# Designing a minibinder for a HypC/HupF chaperone

The site on this target, the hydrogenase assembly chaperone HypC/HupF from Thermoprotei, poses a problem of mixed chemistry. A long helix carries both greasy and charged side chains, and a binder has to cover the former without burying the latter unpaired. The starting design, a 91-residue minibinder, lays its second and third helices along this surface.

Target sequence: MGVPGRVVKILEEGLALVDFGGIQREVDVSFIPDVKPGDYVVVHAGVAVSRLDPQAAEEALQAWRRLLDEMDRLIEERLSEVESSARS

Starting binder: SERERERRRRERAREALHERYQRELRAEARNRLGLSPDRIEGIADILEELYELIKAAAGPDVDDEIFEALMERAYESLLSKTTARVRAAAQ

Modelled complex:
């Protein structure tokens, strides 16, 4: 199963920086002809395996962005609790 | 089946990744930040909660590299925010 991402920039021939809704990883894009920044791709095992329709891709990317926001909120709330509990 | 073996392999890889970040977090908290054992355990619990959140959101079929990226992001955010709070308290 692949995960949708948006190509941010081409790093060199066959290698791109891809954004997965707020996390960015280097991805092998050598199998995608004429890949450009702004393209949406499906990534599996570090390799872009196909292009993806922008509308479908954006919905999936928003879900990942919401996850990252939830993680940050969890960290802030829990760190405050840990600090309060350290006095015993 | 091959699908079941691949899923079990992926689950073990996820657990190993979590354990490596747990060891790294504890070492950083103890050695660089000088935190008490109770605070280290509290922060380690947060990382476990993040791991469980990522597992639930990602599901069993998410690409290993994406799962690793989410864990790395969670780890870096937790460590960065912890460090900032420790430094603020020292001033």
């Amino acid at each position: 199963m692949g995960v949708p991402g948006r190509v941010v920039k081409i790093l060199e021939e066959g290698l791109a920086l891809v954004d997965f809704g707020g996390i960015q990883r280097e991805v092998d894009v050598s199998f995608i002809p004429d890949v450009k920044p702004g393209d949406y791709v499906v990534v599996h095992a570090g390799v872009a395996v196909s292009r993806l329709d922008p509308q479908a891709a954006e919905e999936a990317l928003q879900a990942w962005r919401r996850l990252l926001d939830e993680m940050d909120r969890l960290i802030e709330e829990r760190l405050s609790e840990v600090e309060s509990s350290a006095r015993s | 089946s091959e699908r079941e073996r691949e899923r079990r392999r992926r689950e073990r890889a996820r657990e190993a990744l979590h354990e490596r970040y747990q060891r790294e977090l504890r070492a950083e908290a103890r050695n660089r930040l000088g935190l008490s054992p109770d605070r280290i355990e509290g922060i380690a619990d947060i990382l476990e909660e993040l791991y469980e959140l990522i597992k639930a959101a990602a599901g069993p079929d998410v690409d290993d590299e994406i799962f690793e990226a989410l864990m790395e992001r969670a780890y870096e955010s937790l460590l960065s925010k912890t460090t900032a709070r420790v430094r603020a308290a020292a001033q």

All structures and binding effects here are computed, not measured. Each candidate is made from, and compared with, the best design so far, called the parent sequence. Swaps are always in the binder.

## 1. Glu49→Phe, Leu53→Ser, Thr82→Phe

These swaps are predicted to weaken binding. In binder helix 2, Phe49 still lies against target Leu74 and Arg78 but cannot form glutamate's salt bridge to the arginine. Ser53 gives up leucine's contacts with target Leu67, Glu70 and Met71. Phe82, in helix 3, gains packing against target Leu79, apparently too little to compensate. The parent sequence stays.

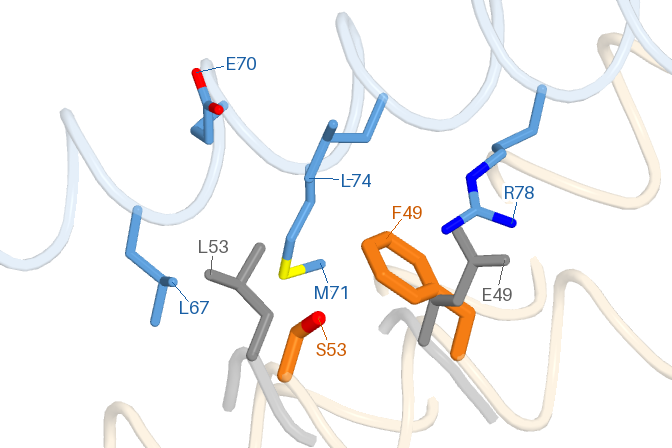
Glu49→Phe and Leu53→Ser by target Leu67, Glu70, Met71, Leu74 and Arg78, with old side chains gray, new ones orange and target residues blue. In every panel, a dashed line is a polar contact in that particular model; only those that persist from model to model count as bonds in the text.

## 2. Glu65→Asp, Glu72→Asp, Lys81→Tyr

Predicted affinity is essentially unchanged. Of these helix 3 positions, 65 stays peripheral, while the shorter Asp72 loses the salt bridge to target Arg25. Tyr81 keeps lysine's packing on target Ile75 and Glu76, trading a salt bridge with target Asp72 for a hydrogen bond to Glu76. Either those bridges matter little or gains offset them. Nothing is carried forward.

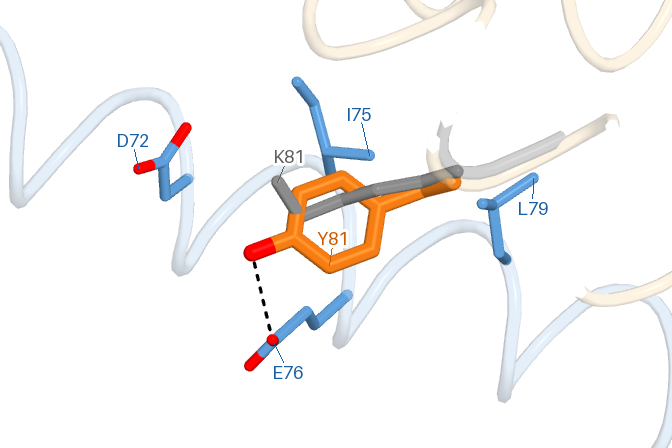
Lys81→Tyr with target Asp72, Ile75, Glu76 and Leu79.

## 3. Leu53→Tyr, Asp63→Ile, Lys81→Arg

This candidate is expected to reduce affinity. Binder Tyr53 meets the same residues as leucine, and Arg81 adds a salt bridge to target Glu76. In the loop between helices 2 and 3, however, Ile63 loses aspartate's contact with target His44 and its hydrogen bond to the backbone of target Ala45. That loss or the tyrosine's bulk may outweigh the new bridge, and the swaps are dropped.

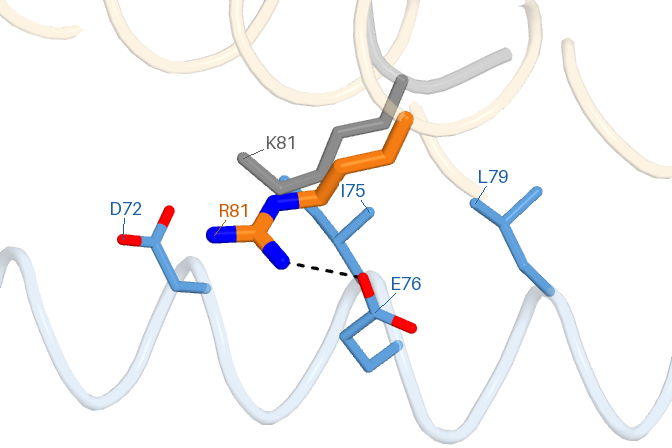
Lys81→Arg among target Asp72, Ile75, Glu76 and Leu79.

## 4. Arg39→Phe, Leu53→Met, Leu70→Thr

Together, the three are predicted to strengthen binding. In helix 2, Phe39 covers target Val82 and Glu83 as well as the Ala86 that arginine reached, and flexible Met53 keeps leucine's partners. In helix 3, Thr70 gives up packing on target Ile23 and Leu67 but adds a hydrogen bond to target Trp64. Binder Ala57 and Ala74 now meet target Trp64 and Met71 respectively, suggesting a closer fit. No single swap can be credited, and all enter the parent sequence.

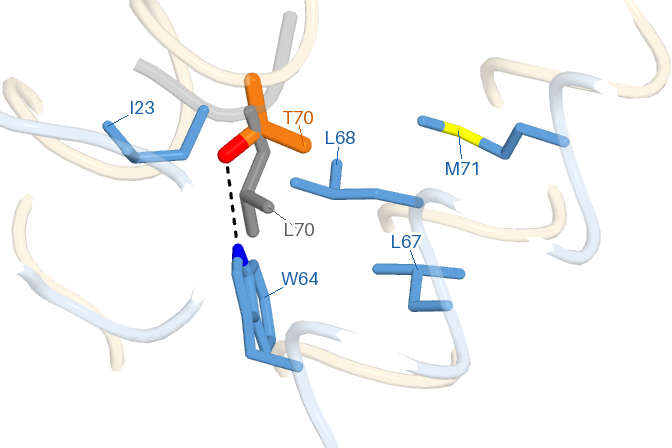
Leu70→Thr with target Ile23, Trp64, Leu67, Leu68 and Met71.

## 5. Phe39→Val, Ile46→Lys, Met53→Arg

Here the swaps are expected to reduce affinity sharply. The complex cannot be modelled with confidence, so the new contacts are unknown. In the parent sequence, helix 2's Ile46 rests on target Ile75, Arg78 and Leu79, and Met53 on target Leu67, Glu70 and Met71. Putting positive charges into these largely greasy patches is a likelier cause than shrinking residue 39. The candidate is discarded.

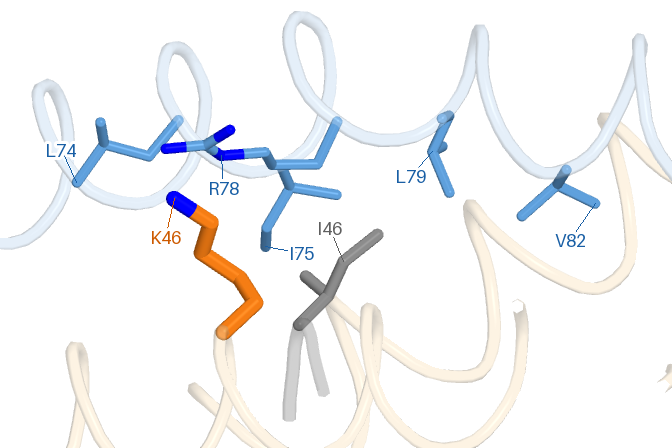
Ile46→Lys with target Leu74, Ile75, Arg78, Leu79 and Val82.

## 6. Asp38→Glu, Ile43→Val, Val62→Phe

This set is expected to enhance affinity. Binder Val62, in the loop, only grazes target Trp64, whereas phenylalanine packs against both Trp64 and Val3 of a target strand. The broad ring plausibly buries surface that valine leaves open. In helix 2, the longer Glu38 reaches target Ala86, and Val43 remains marginal. This becomes the parent sequence.

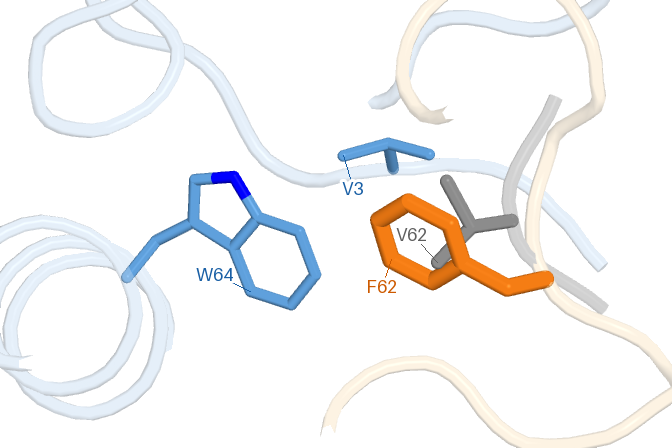
Val62→Phe beside target Val3 and Trp64.

## 7. Phe39→Ala, Tyr51→Phe, Ile54→Val

These helix 2 swaps are predicted to strengthen binding. Ala39 gives up most of phenylalanine's contact with target Val82, Glu83 and Ala86, so the ring appears dispensable. Residue 51 has no lasting target contact in either form, and Val54 meets target Met71 as isoleucine does. Binder Thr82 gains packing on target Leu79, but the contacts do not really explain the improvement. All three swaps are kept.

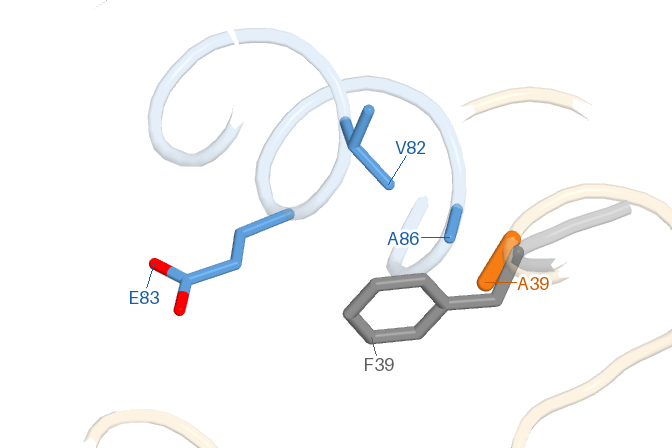
Phe39→Ala by target Val82, Glu83 and Ala86.

## 8. Leu50→Thr, Phe62→Lys, Glu65→Arg

The combination is predicted to weaken binding greatly. Helix 2's Leu50 spans target Met71 and Ile75, but the shorter, polar threonine reaches only Ile75. Binder Lys62 still lies on target Val3 and Trp64, though it brings a charge in place of a flat ring, and Arg65 stays at the rim. Poorer cover of both nonpolar patches is the probable cost. The parent sequence is retained.

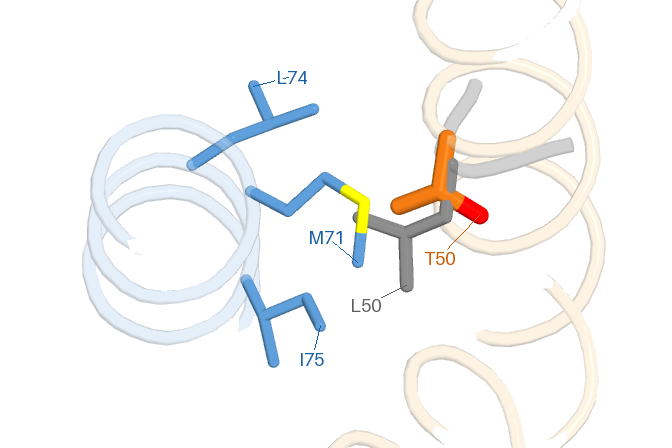
Leu50→Thr with target Met71, Leu74 and Ile75.

## 9. Ile46→Val, Ala58→Gln, Phe62→Leu

A large reduction in affinity is expected. Binder Val46, one carbon shorter than isoleucine, no longer reaches target Leu79. Leu62 holds target Trp64 but loses Val3. Gln58, in helix 2, lacks even alanine's light touch on that tryptophan, and binder Ala57 loses its packing there too. Small gaps at both ends of the interface may add up. None of the swaps is kept.

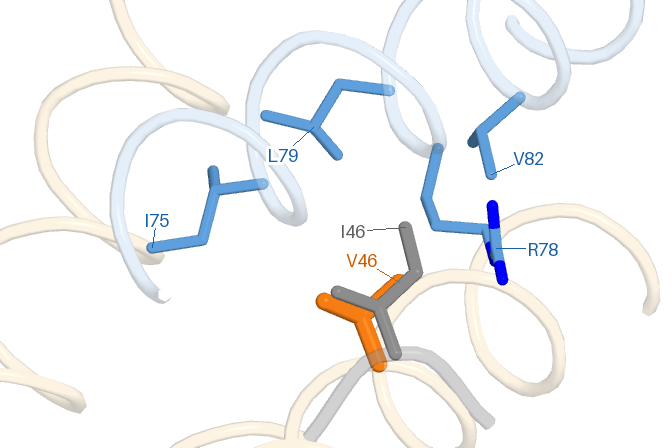
Ile46→Val with target Ile75, Arg78, Leu79 and Val82.

## 10. Ile46→Leu, Arg73→Met, Arg85→His

These changes are predicted to weaken binding substantially. Binder Leu46 contacts target Leu74 in place of Leu79, showing how branching redirects a side chain of the same size. In helix 3, Met73 gains target Leu68 but loses the salt bridge to target Asp72. His85 forfeits the bridges to target Glu76 and Glu83, though it hydrogen-bonds to the target backbone. Any of these could contribute, and the parent sequence stands.

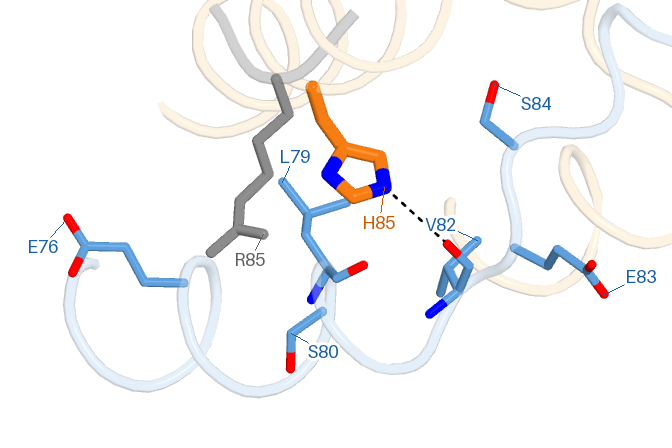
Arg85→His with target Glu76, Leu79, Ser80, Val82, Glu83 and Ser84.

## 11. Leu50→Phe, Thr70→Ile, Lys81→Leu

This trio is expected to reduce affinity markedly. Binder Phe50 adds contact with target Leu74, but Ile46 loses target Ile75 and Leu79, as though the ring displaces its neighbor. Ile70 picks up target Ile23 but cannot hydrogen-bond to target Trp64, and Leu81 loses target Asp72 and Glu76. The added nonpolar surface seems not to repay the disturbed fit and lost polar pairs. The swaps are set aside.

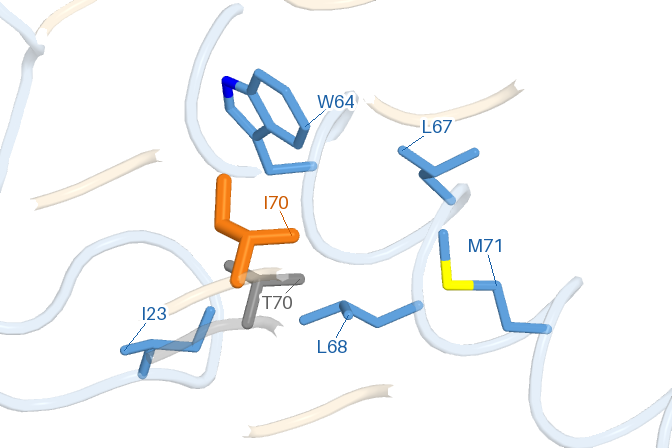
Thr70→Ile with target Ile23, Trp64, Leu67, Leu68 and Met71.

## 12. Ser36→Ala, Met53→Ile, Ala58→Leu

The swaps are predicted to weaken binding severely. Binder Ile53 only brushes the target helix where methionine packs firmly, perhaps because it branches close to the backbone and has less reach. Leu58 gains nothing on target Trp64, while binder Ala57 and Thr70 lose their packing there. Ala36, in a loop, sheds only a faint contact with target Ala86. The parent sequence is unchanged.

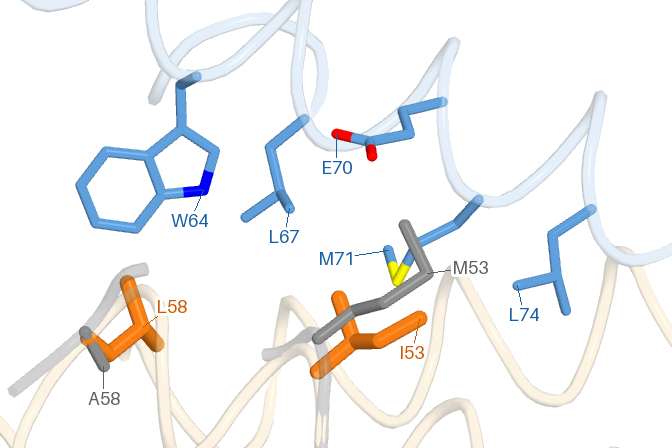
Met53→Ile and Ala58→Leu with target Trp64, Leu67, Glu70, Met71 and Leu74.

## 13. Asp61→Glu, Glu65→Gln, Arg85→Gln

No real change in affinity is expected. Binder loop residue 61 stays clear of the target, and residue 65 remains peripheral. Gln85 loses the salt bridges to target Glu76 and Glu83 but still packs on target Leu79 and Glu83, and hydrogen-bonds to the Leu79 backbone. Those bridges therefore look dispensable, which shifts suspicion in candidate 10 toward positions 46 and 73. Nothing is adopted.

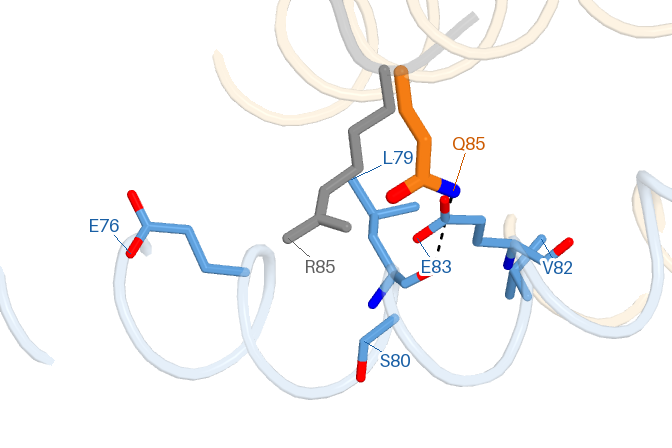
Arg85→Gln with target Glu76, Leu79, Ser80, Val82 and Glu83.

## 14. Arg73→Leu, Leu78→Phe, Arg85→Lys

These helix 3 swaps are expected to reduce affinity steeply. Leu73 exchanges target Ile23 and the Asp72 salt bridge for contact with target Leu68. Phe78 keeps leucine's partners, target Ile75 and Leu79, but may crowd binder Ile46, which loses Ile75. Lys85 retains only target Leu79. Since glutamine is tolerated at 85, the other two swaps are the likelier causes. The candidate is dropped.

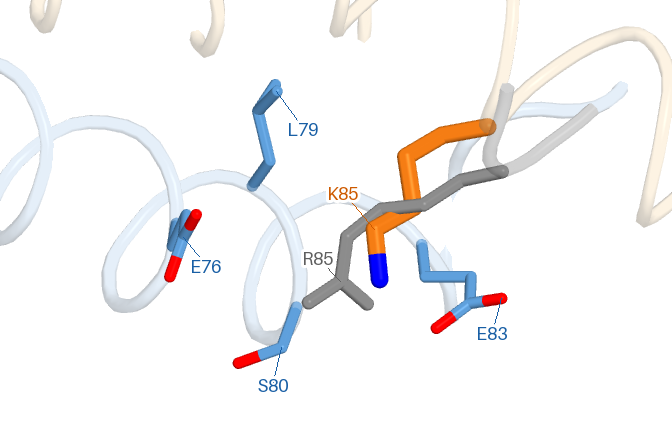
Arg85→Lys with target Glu76, Leu79, Ser80 and Glu83.

## 15. Ala39→Leu, Glu49→Met, Phe62→Leu

This combination is predicted to weaken binding. Binder Leu39 gains packing on target Val82 and Ala86, and Met49 on target Leu74 and Arg78. However, methionine cannot pair with that arginine's charge, and binder Leu62 again misses target Val3. These losses echo candidates 1 and 9 and apparently outweigh the gains. The parent sequence remains.

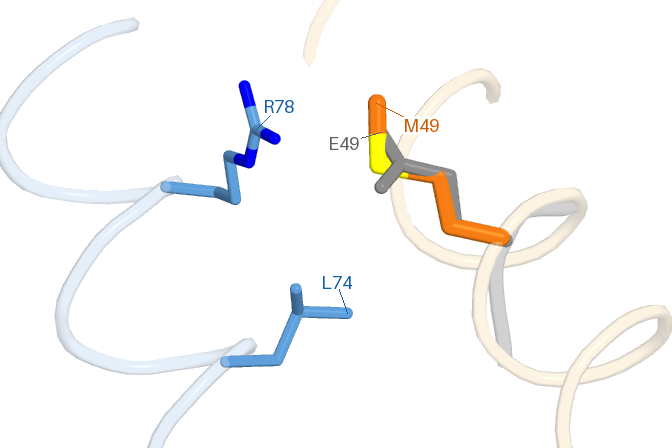
Glu49→Met beside target Leu74 and Arg78.

## 16. Met53→Phe, Asp61→Glu, Ala89→Arg

Together these are expected to reduce affinity. Binder Phe53 meets target Leu67, Glu70 and Met71, as methionine does. Glu61 just grazes target Met1, Arg89 in helix 3 finds no steady partner, and binder Thr82 loses target Leu79. The contacts explain little, though a rigid ring may fit poorly at 53, as with tyrosine earlier. The swaps are not kept.

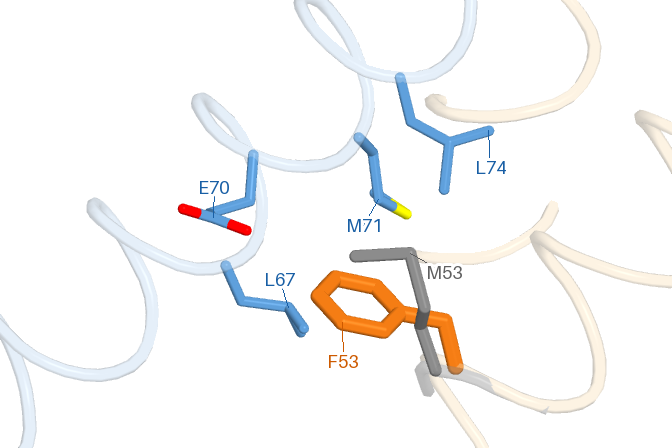
Met53→Phe with target Leu67, Glu70, Met71 and Leu74.

## What the predictions favor

The best design is candidate 7, which has a confidently modelled interface and is predicted to bind far more strongly than the start. It carries Asp38→Glu, Arg39→Ala, Ile43→Val, Tyr51→Phe, Leu53→Met, Ile54→Val, Val62→Phe and Leu70→Thr.

Final binder: SERERERRRRERAREALHERYQRELRAEARNRLGLSPEAIEGVADILEELFEMVKAAAGPDFDDEIFEATMERAYESLLSKTTARVRAAAQ

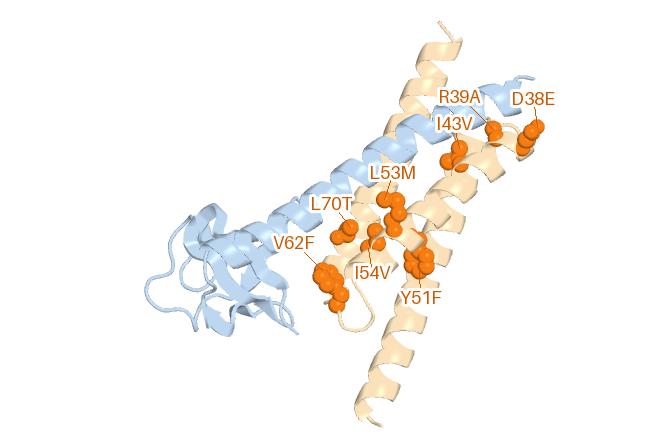
The whole final complex, with the target pale blue, the binder pale orange and side chains that differ from the start as orange spheres.

Because swaps come in groups, each preference is an inference. The predictions favor closely fitted nonpolar side chains along the target's Leu67, Met71, Ile75 and Leu79, supplied by binder Ile46, Leu50, Met53, Val54 and Leu78. Around target Trp64, they favor small residues at binder positions 57 and 58, a hydrogen-bonding Thr70, and an aromatic Phe62 that also reaches target Val3.

Among the charge pairs, binder Glu49 with target Arg78 and binder Arg73 with target Asp72 look most worth keeping. The salt bridges from binder positions 72, 81 and 85 seem more negotiable, and position 39 needs no bulk. The predictions argue against charges in the greasy patches, changes of size or branching at binder positions 46 and 50, rings or β-branching at 53, and trading the favored polar partners for extra nonpolar contact.